This site on the putative N-acetyltransferase YafP from Phaeobacter poses a problem of mixed chemistry. Acidic and basic side chains lie close together, beside a region of aromatic and aliphatic residues and exposed backbone. A binder must accommodate both charges while covering the nonpolar surface and replacing the hydrogen bonds to water that it displaces.

Target sequence: MSDAAKGRLRAADPSDAAALARVFFRAIHIGAASAYDDAQRNAWCPAMPPTERFEDRLRDGRRTWVWVMPFNGEEQPVAFIDLQSKGDGLGHIDMLFCDPDVAGQGIASRLFTYLEQFARELRLTCLRVEASELAAPLFKSRGFVVLERQDIRRNNVTLHNYRMEKHL

Starting 77-residue minibinder: MERYLRYLREAIEEAEEIVEELLAAKDLEGAREALRELARLIREYERSGGKDVSKYRERLLELIRKYEDIEGYLNFA

All structures and binding outcomes were computational predictions, and none was measured. The starting binder met the target through its second and third helices and a C-terminal tail. In each round, a script made replacements in the incumbent, the best binder so far.

## Round 1: F76Y

Phe76, in the binder's tail, lay against target Trp44, Glu130, Ser132, Ile152, Leu159 and Asn161. Judged against the incumbent, the F76Y variant's predicted hold was far looser. It had no reliable pose and was dropped. The added hydroxyl may have been awkward in this particular design, but no contacts were available to explain why.

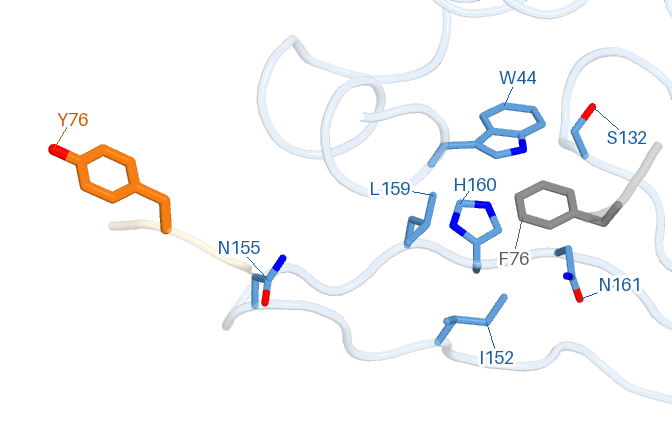
F76Y overlaid on the earlier pose near target Trp44, Ser132 and Asn161, with the old side chain gray, the new one orange and target residues blue. These views use one predicted model apiece and draw its polar contacts as dashes; the description keeps to bonds found in a majority of the models.

## Round 2: Y73L

Tyr73, also in the tail, covered target Cys45, Pro46, Ala47, Pro49 and Arg53 and hydrogen-bonded to the backbone of Ala47 and Met48. Y73L was a large downgrade to predicted binding and was discarded. No convincing complex emerged, plausibly because leucine offers neither a flat ring for the prolines nor a hydroxyl for the backbone.

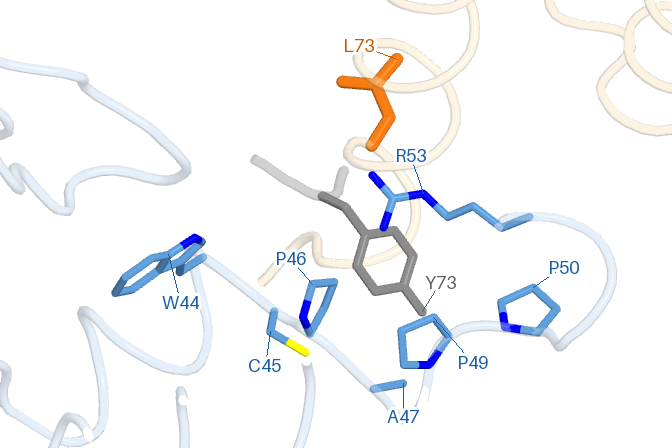
Y73L overlaid on the earlier pose near target Pro46, Ala47, Pro49 and Arg53.

## Round 3: L61F and F76Y

Leu61, on the third helix, touched target Asp60 and Gln84, while Phe76 sat among target Trp44, Ile152 and their neighbors. The L61F/F76Y variant's computed binding was judged better, and it became the incumbent.

Phe61 extended its reach to target Arg62 and Lys86, and Tyr76 kept the old contacts except Leu159. Binder Arg32 gained a hydrogen bond to the target's Glu52 backbone, and binder Ala77 reached target Phe139. Since F76Y alone had fared badly, L61F made the difference in that background, perhaps by covering more surface. Whether Tyr76 itself helped remained unknown.

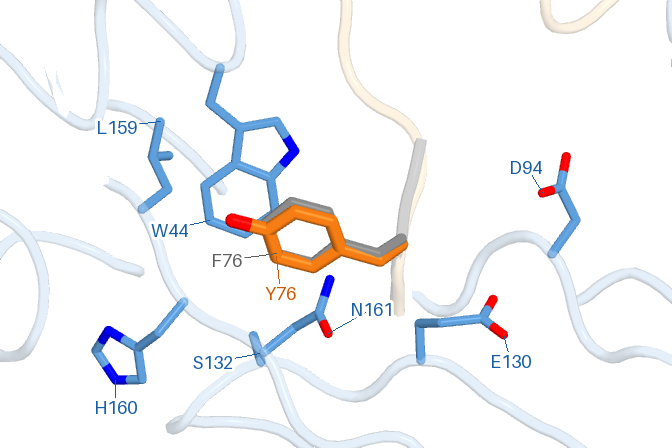
F76Y near target Trp44, Asp94, Glu130 and Ser132.

## Round 4: D69N

Asp69, late in the third helix, formed a salt bridge with target Arg154. With D69N, the modelled grip was much weaker than the incumbent's, and the variant was rejected. Its placement was uncertain. Asparagine is similar in size but neutral, which suggested that the charge mattered.

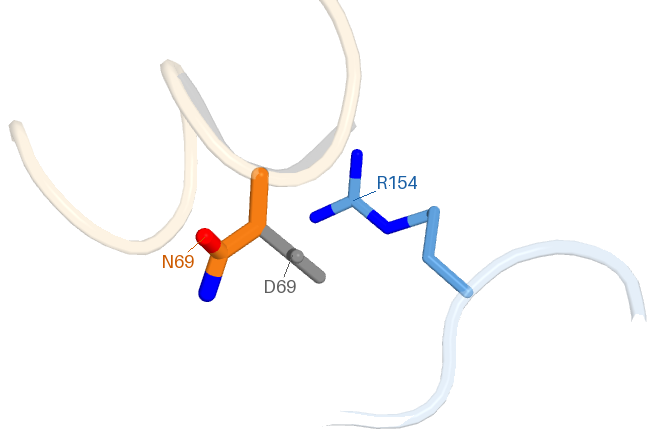
D69N overlaid on the earlier pose near target Arg154.

## Round 5: Y73F and N75S

In the tail, Tyr73 lay along the target's proline-rich loop and hydrogen-bonded to the Ala47 backbone, while Asn75 hydrogen-bonded to target Arg53 and touched Met95. Y73F with N75S amounted to a major setback for predicted binding, and neither was kept. The pose was unresolved. Loss of the tyrosine hydroxyl would fit round 2, but the shorter serine could also have contributed.

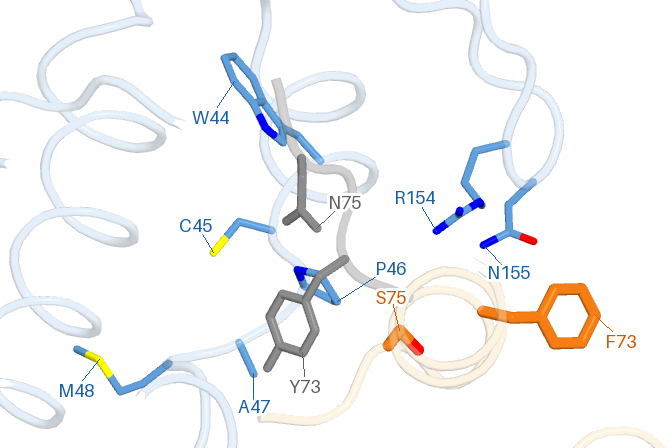
Y73F and N75S overlaid on the earlier pose near target Trp44, Pro46 and Ala47.

## Round 6: R32Q and I64V

Arg32, on the second helix, paired with target Asp56, rested against Glu52 and hydrogen-bonded to its backbone. Ile64, on the third, touched target Asp60. Computed binding of the R32Q/I64V variant was judged far worse, so the incumbent stood. No dependable pose was found, and the lost charge could not be separated from the smaller side chain at 64.

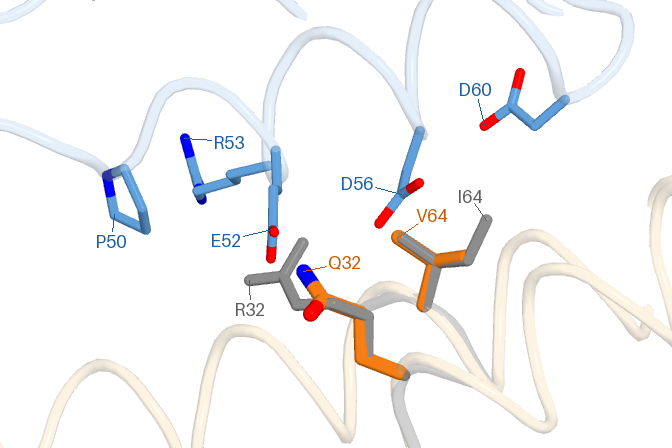
R32Q and I64V overlaid on the earlier pose near target Glu52, Asp56 and Asp60.

## Round 7: I70L

Ile70, near the end of the third helix, made no persistent target contact. The I70L variant's predicted hold was far looser than the incumbent's, and it was set aside without a settled pose. The contacts did not explain this, although altered branching might have affected how the helix presented the tail.

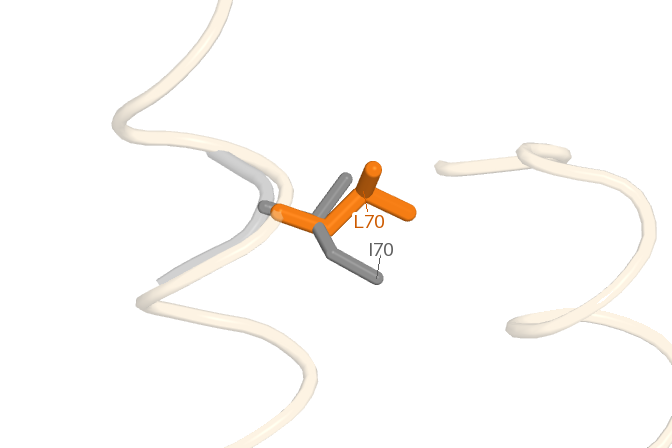
I70L overlaid on the earlier pose, with no target residue close enough to draw.

## Round 8: S54L

Ser54, on the third helix, only grazed target Lys86 and Gly87. S54L represented a steep downgrade to expected binding and was not retained. The binder could not be placed reliably. A bulky nonpolar side chain may have crowded this polar edge, though such faint contacts offered little evidence.

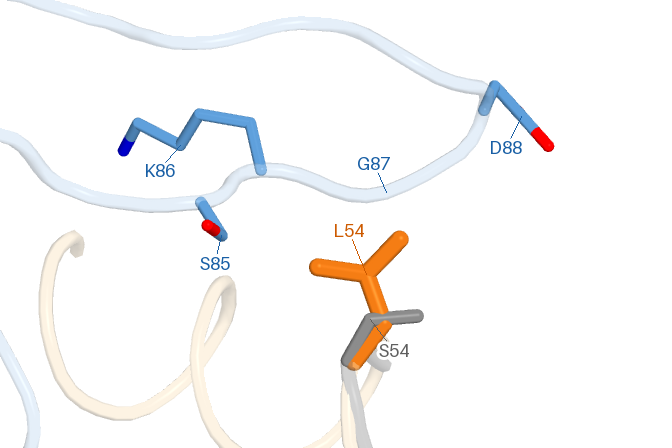
S54L overlaid on the earlier pose near target Lys86, Gly87 and Asp88.

## Round 9: L60F and F61K

On the third helix, Leu60 touched target Asp60, and Phe61 spanned target Asp60, Arg62, Gln84 and Lys86. The L60F/F61K variant's modelled binding was rated much worse, and it was dropped. No trustworthy complex resulted. Lysine could have been repelled by target Arg62 and Lys86, or the new ring at 60 could have been too large.

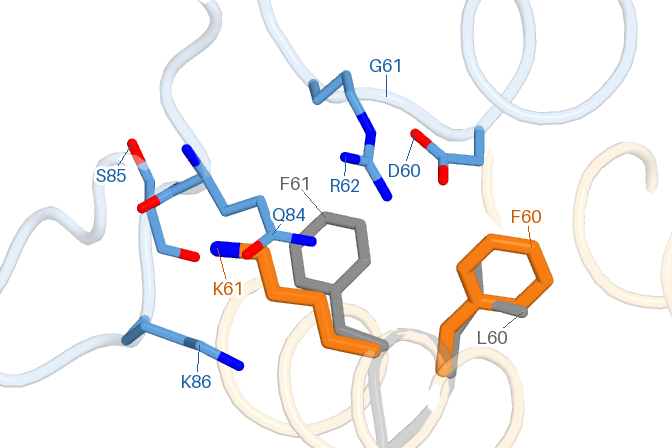
L60F and F61K overlaid on the earlier pose near target Asp60, Arg62 and Lys86.

## Round 10: R32S

Binder Arg32 engaged target Glu52 and formed a salt bridge with Asp56. Relative to the incumbent, R32S gave a far weaker predicted hold and was rejected. The pose was again uncertain. This single replacement suggested that the acidic patch needed arginine's reach or charge, consistent with round 6.

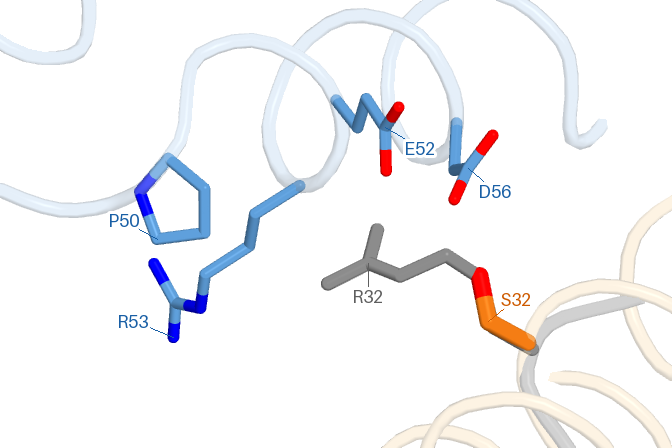
R32S overlaid on the earlier pose near target Glu52 and Asp56.

## Round 11: R32L and L74F

Binder Arg32 bridged to target Asp56. Leu74, in the tail, nestled against target Trp44, Ile152, Arg154 and Leu159, and its backbone hydrogen-bonded to Trp44. Together, R32L and L74F were a severe downgrade to computed binding and were discarded. No credible pose remained. Losing Arg32 might have sufficed, so the round said little about phenylalanine at 74.

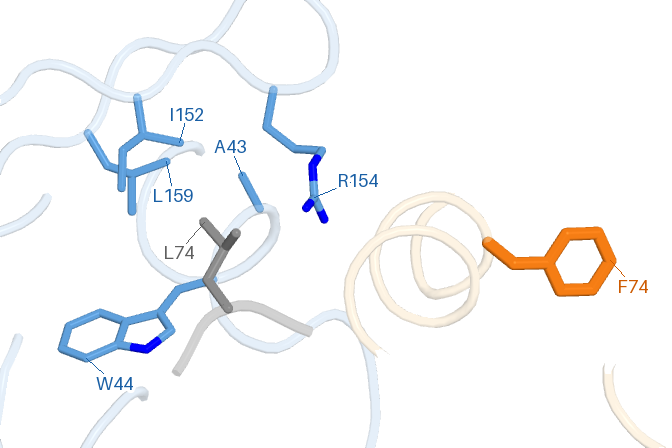
L74F overlaid on the earlier pose near target Trp44, Ile152 and Leu159.

## Round 12: I64R

Binder Ile64 presented a nonpolar side chain to target Asp60. The I64R variant's predicted binding was judged better, and it became the incumbent.

Arg64 formed a salt bridge with target Asp60 and also touched Asp56, which probably outweighed its proximity to the like-charged Arg62. Binder Ala39 reached target Asp60, binder Glu58 hydrogen-bonded to the target's Gly87 backbone, and binder Arg65 paired with target Glu130. Binder Arg32 lost its hydrogen bond to target Glu52, while binder Phe61 and Glu68 lost packing against target Lys86 and Arg53, respectively.

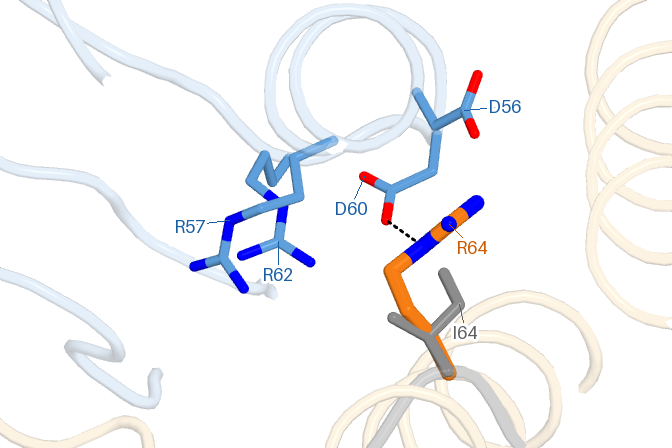
I64R near target Asp56, Arg57, Asp60 and Arg62.

## Round 13: R65F

Arg65, on the third helix, formed salt bridges with target Asp94 and Glu130. The R65F variant's modelled hold was looser, and the incumbent was retained. Phe65 found no lasting partner, presumably because a neutral ring could not complement those carboxylates. The salt bridge from binder Arg32 to target Asp56 and the contact of binder Asn75 with target Met95 also disappeared.

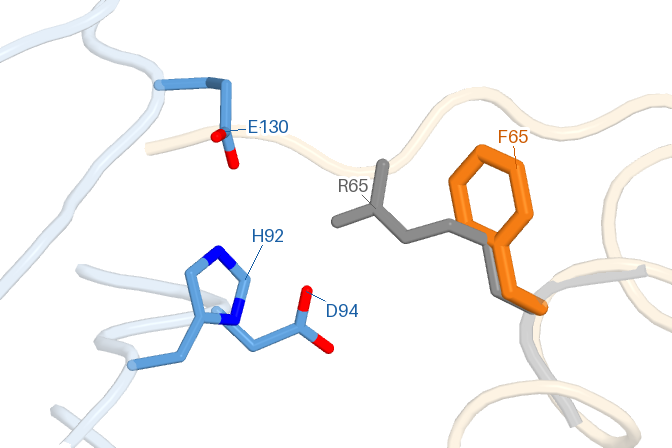
R65F near target His92, Asp94 and Glu130.

## Round 14: N75P

Asn75, in the tail, hydrogen-bonded to target Arg53 and touched Met95. N75P was an upgrade to predicted binding and was carried forward.

Pro75 lay against target Asp94 and Met95, and its backbone hydrogen-bonded to Trp44. Binder Tyr76 gained a backbone hydrogen bond with target Asp94, and binder Tyr73 reached target Pro50. In exchange, binder Gly72 lost its hydrogen bond to target Arg154, and binder Leu74 and Tyr76 left target Leu159 and Ser132, respectively. Proline's restricted backbone may have held the tail in a favorable shape, which the serine of round 5 would not have done.

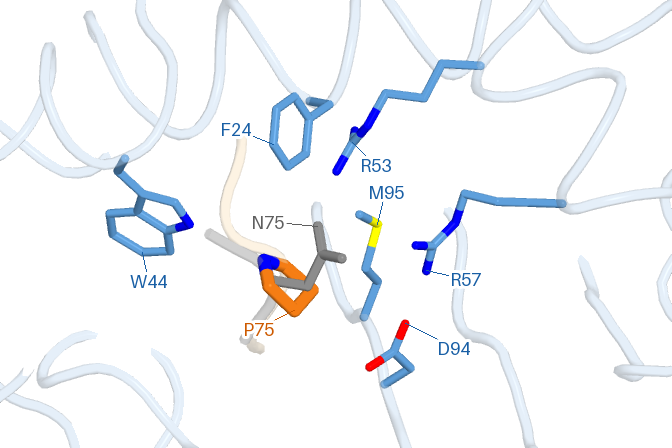
N75P near target Trp44, Arg53, Asp94 and Met95.

## Round 15: E58G

Glu58, on the third helix, touched target Lys86 and hydrogen-bonded to the Gly87 backbone. The E58G variant's computed binding was judged about equivalent, so Glu58 stayed. Gly58 only brushed target Lys86, suggesting that the glutamate's contacts had contributed little.

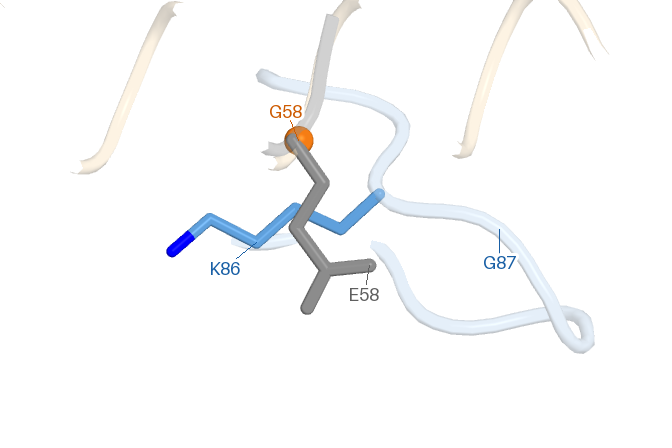
E58G near target Lys86 and Gly87.

## Round 16: F61M and E68D

On the third helix, Phe61 covered target Asp60, Arg62 and Gln84, and Glu68 paired with target Arg53 and Arg57. With F61M and E68D, the predicted grip was much looser, and both were dropped. The pose was indeterminate. Either the missing ring or aspartate's shorter reach could have been responsible.

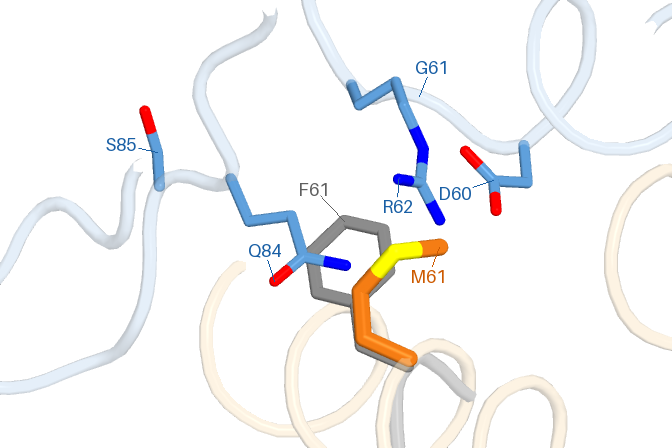
F61M overlaid on the earlier pose near target Asp60, Arg62 and Gln84.

## Round 17: R36H and G72I

Arg36, on the second helix, formed a salt bridge with target Asp56. Gly72, at the start of the tail, skimmed target Ala43, Trp44, Pro46 and Arg154. R36H with G72I was a large downgrade to expected binding and was rejected. No reliable complex was obtained. Histidine is shorter and mostly neutral, while isoleucine could have hindered the turn into the tail, but neither effect was isolated.

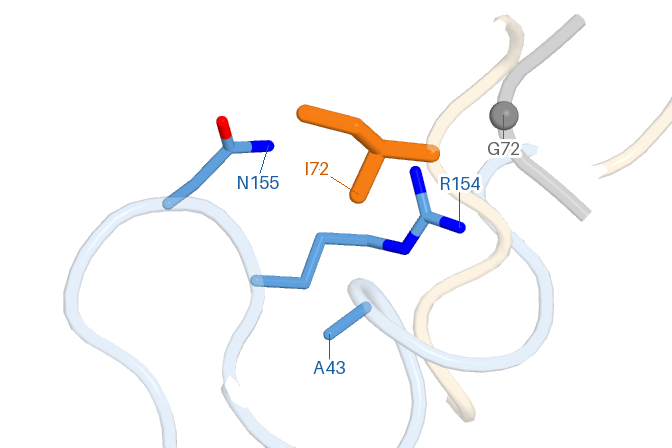
G72I overlaid on the earlier pose near target Ala43, Arg154 and Asn155.

## Round 18: L74M

Binder Leu74 contacted target Trp44, Ile152 and Arg154, with backbone hydrogen bonding to Trp44. The L74M variant's modelled binding was rated about the same, and Leu74 was kept. Met74 preserved these interactions and reached target Leu159. Binder Ser54 and Glu68 gained packing against target Lys86 and Arg53, respectively, and binder Gly72 again hydrogen-bonded to target Arg154. The additions brought no clear benefit, so either aliphatic side chain seemed adequate.

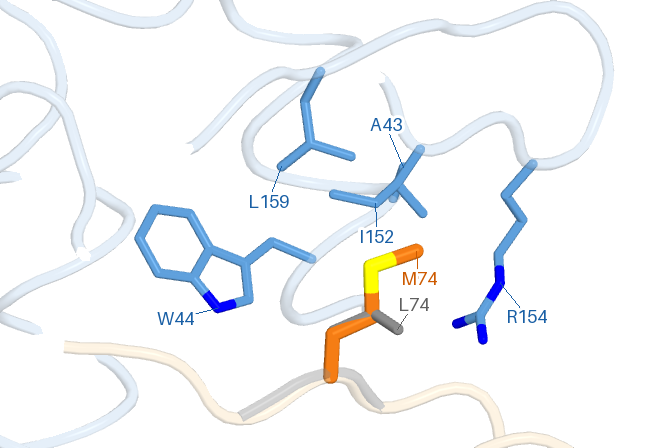
L74M near target Trp44, Ile152, Arg154 and Leu159.

## The resulting design

The best design came from round 14 and carried L61F, I64R, N75P and F76Y. Its interface was modelled with confidence, and its predicted binding was far better than that of the starting design.

Final sequence: MERYLRYLREAIEEAEEIVEELLAAKDLEGAREALRELARLIREYERSGGKDVSKYRERLFELRRKYEDIEGYLPYA

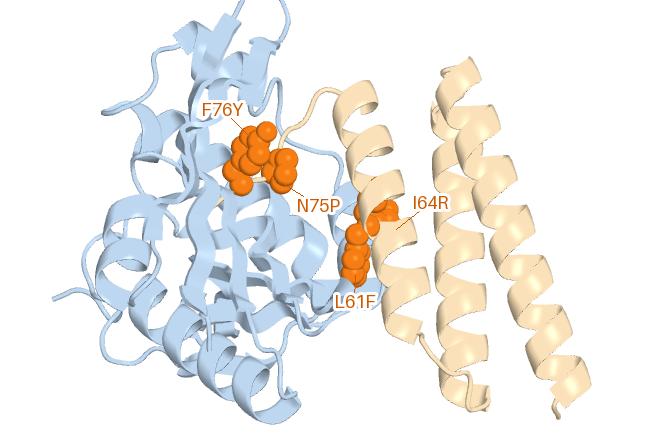
The final complex, with the target pale blue, the binder pale orange and side chains differing from the start as orange spheres.

## What the predictions favored

Along the helices, the predictions favored matched charges: binder Arg32 at target Asp56, Arg64 at Asp60, Arg65 at Asp94 and Glu130, and Asp69 at Arg154. Binder Arg36 and Glu68 also formed salt bridges, but were only replaced alongside other residues. Phenylalanine suited binder position 61, beside target Arg62 and Gln84, whereas the side chain at 58 appeared dispensable.

In the binder's tail, they favored tyrosine at 73 along the target's proline-rich loop, leucine or methionine at 74 beside target Trp44 and Ile152, and proline at 75 against target Met95. Position 76 was aromatic throughout, with tyrosine tolerated only in designs carrying Phe61. Binder Ala77, never varied, made backbone hydrogen bonds with target Glu130 and Ser132.

The predictions argued against neutralizing binder positions 32, 65 or 69, removing Tyr73, or placing leucine at 54 or 70, where little or no target contact had given any warning.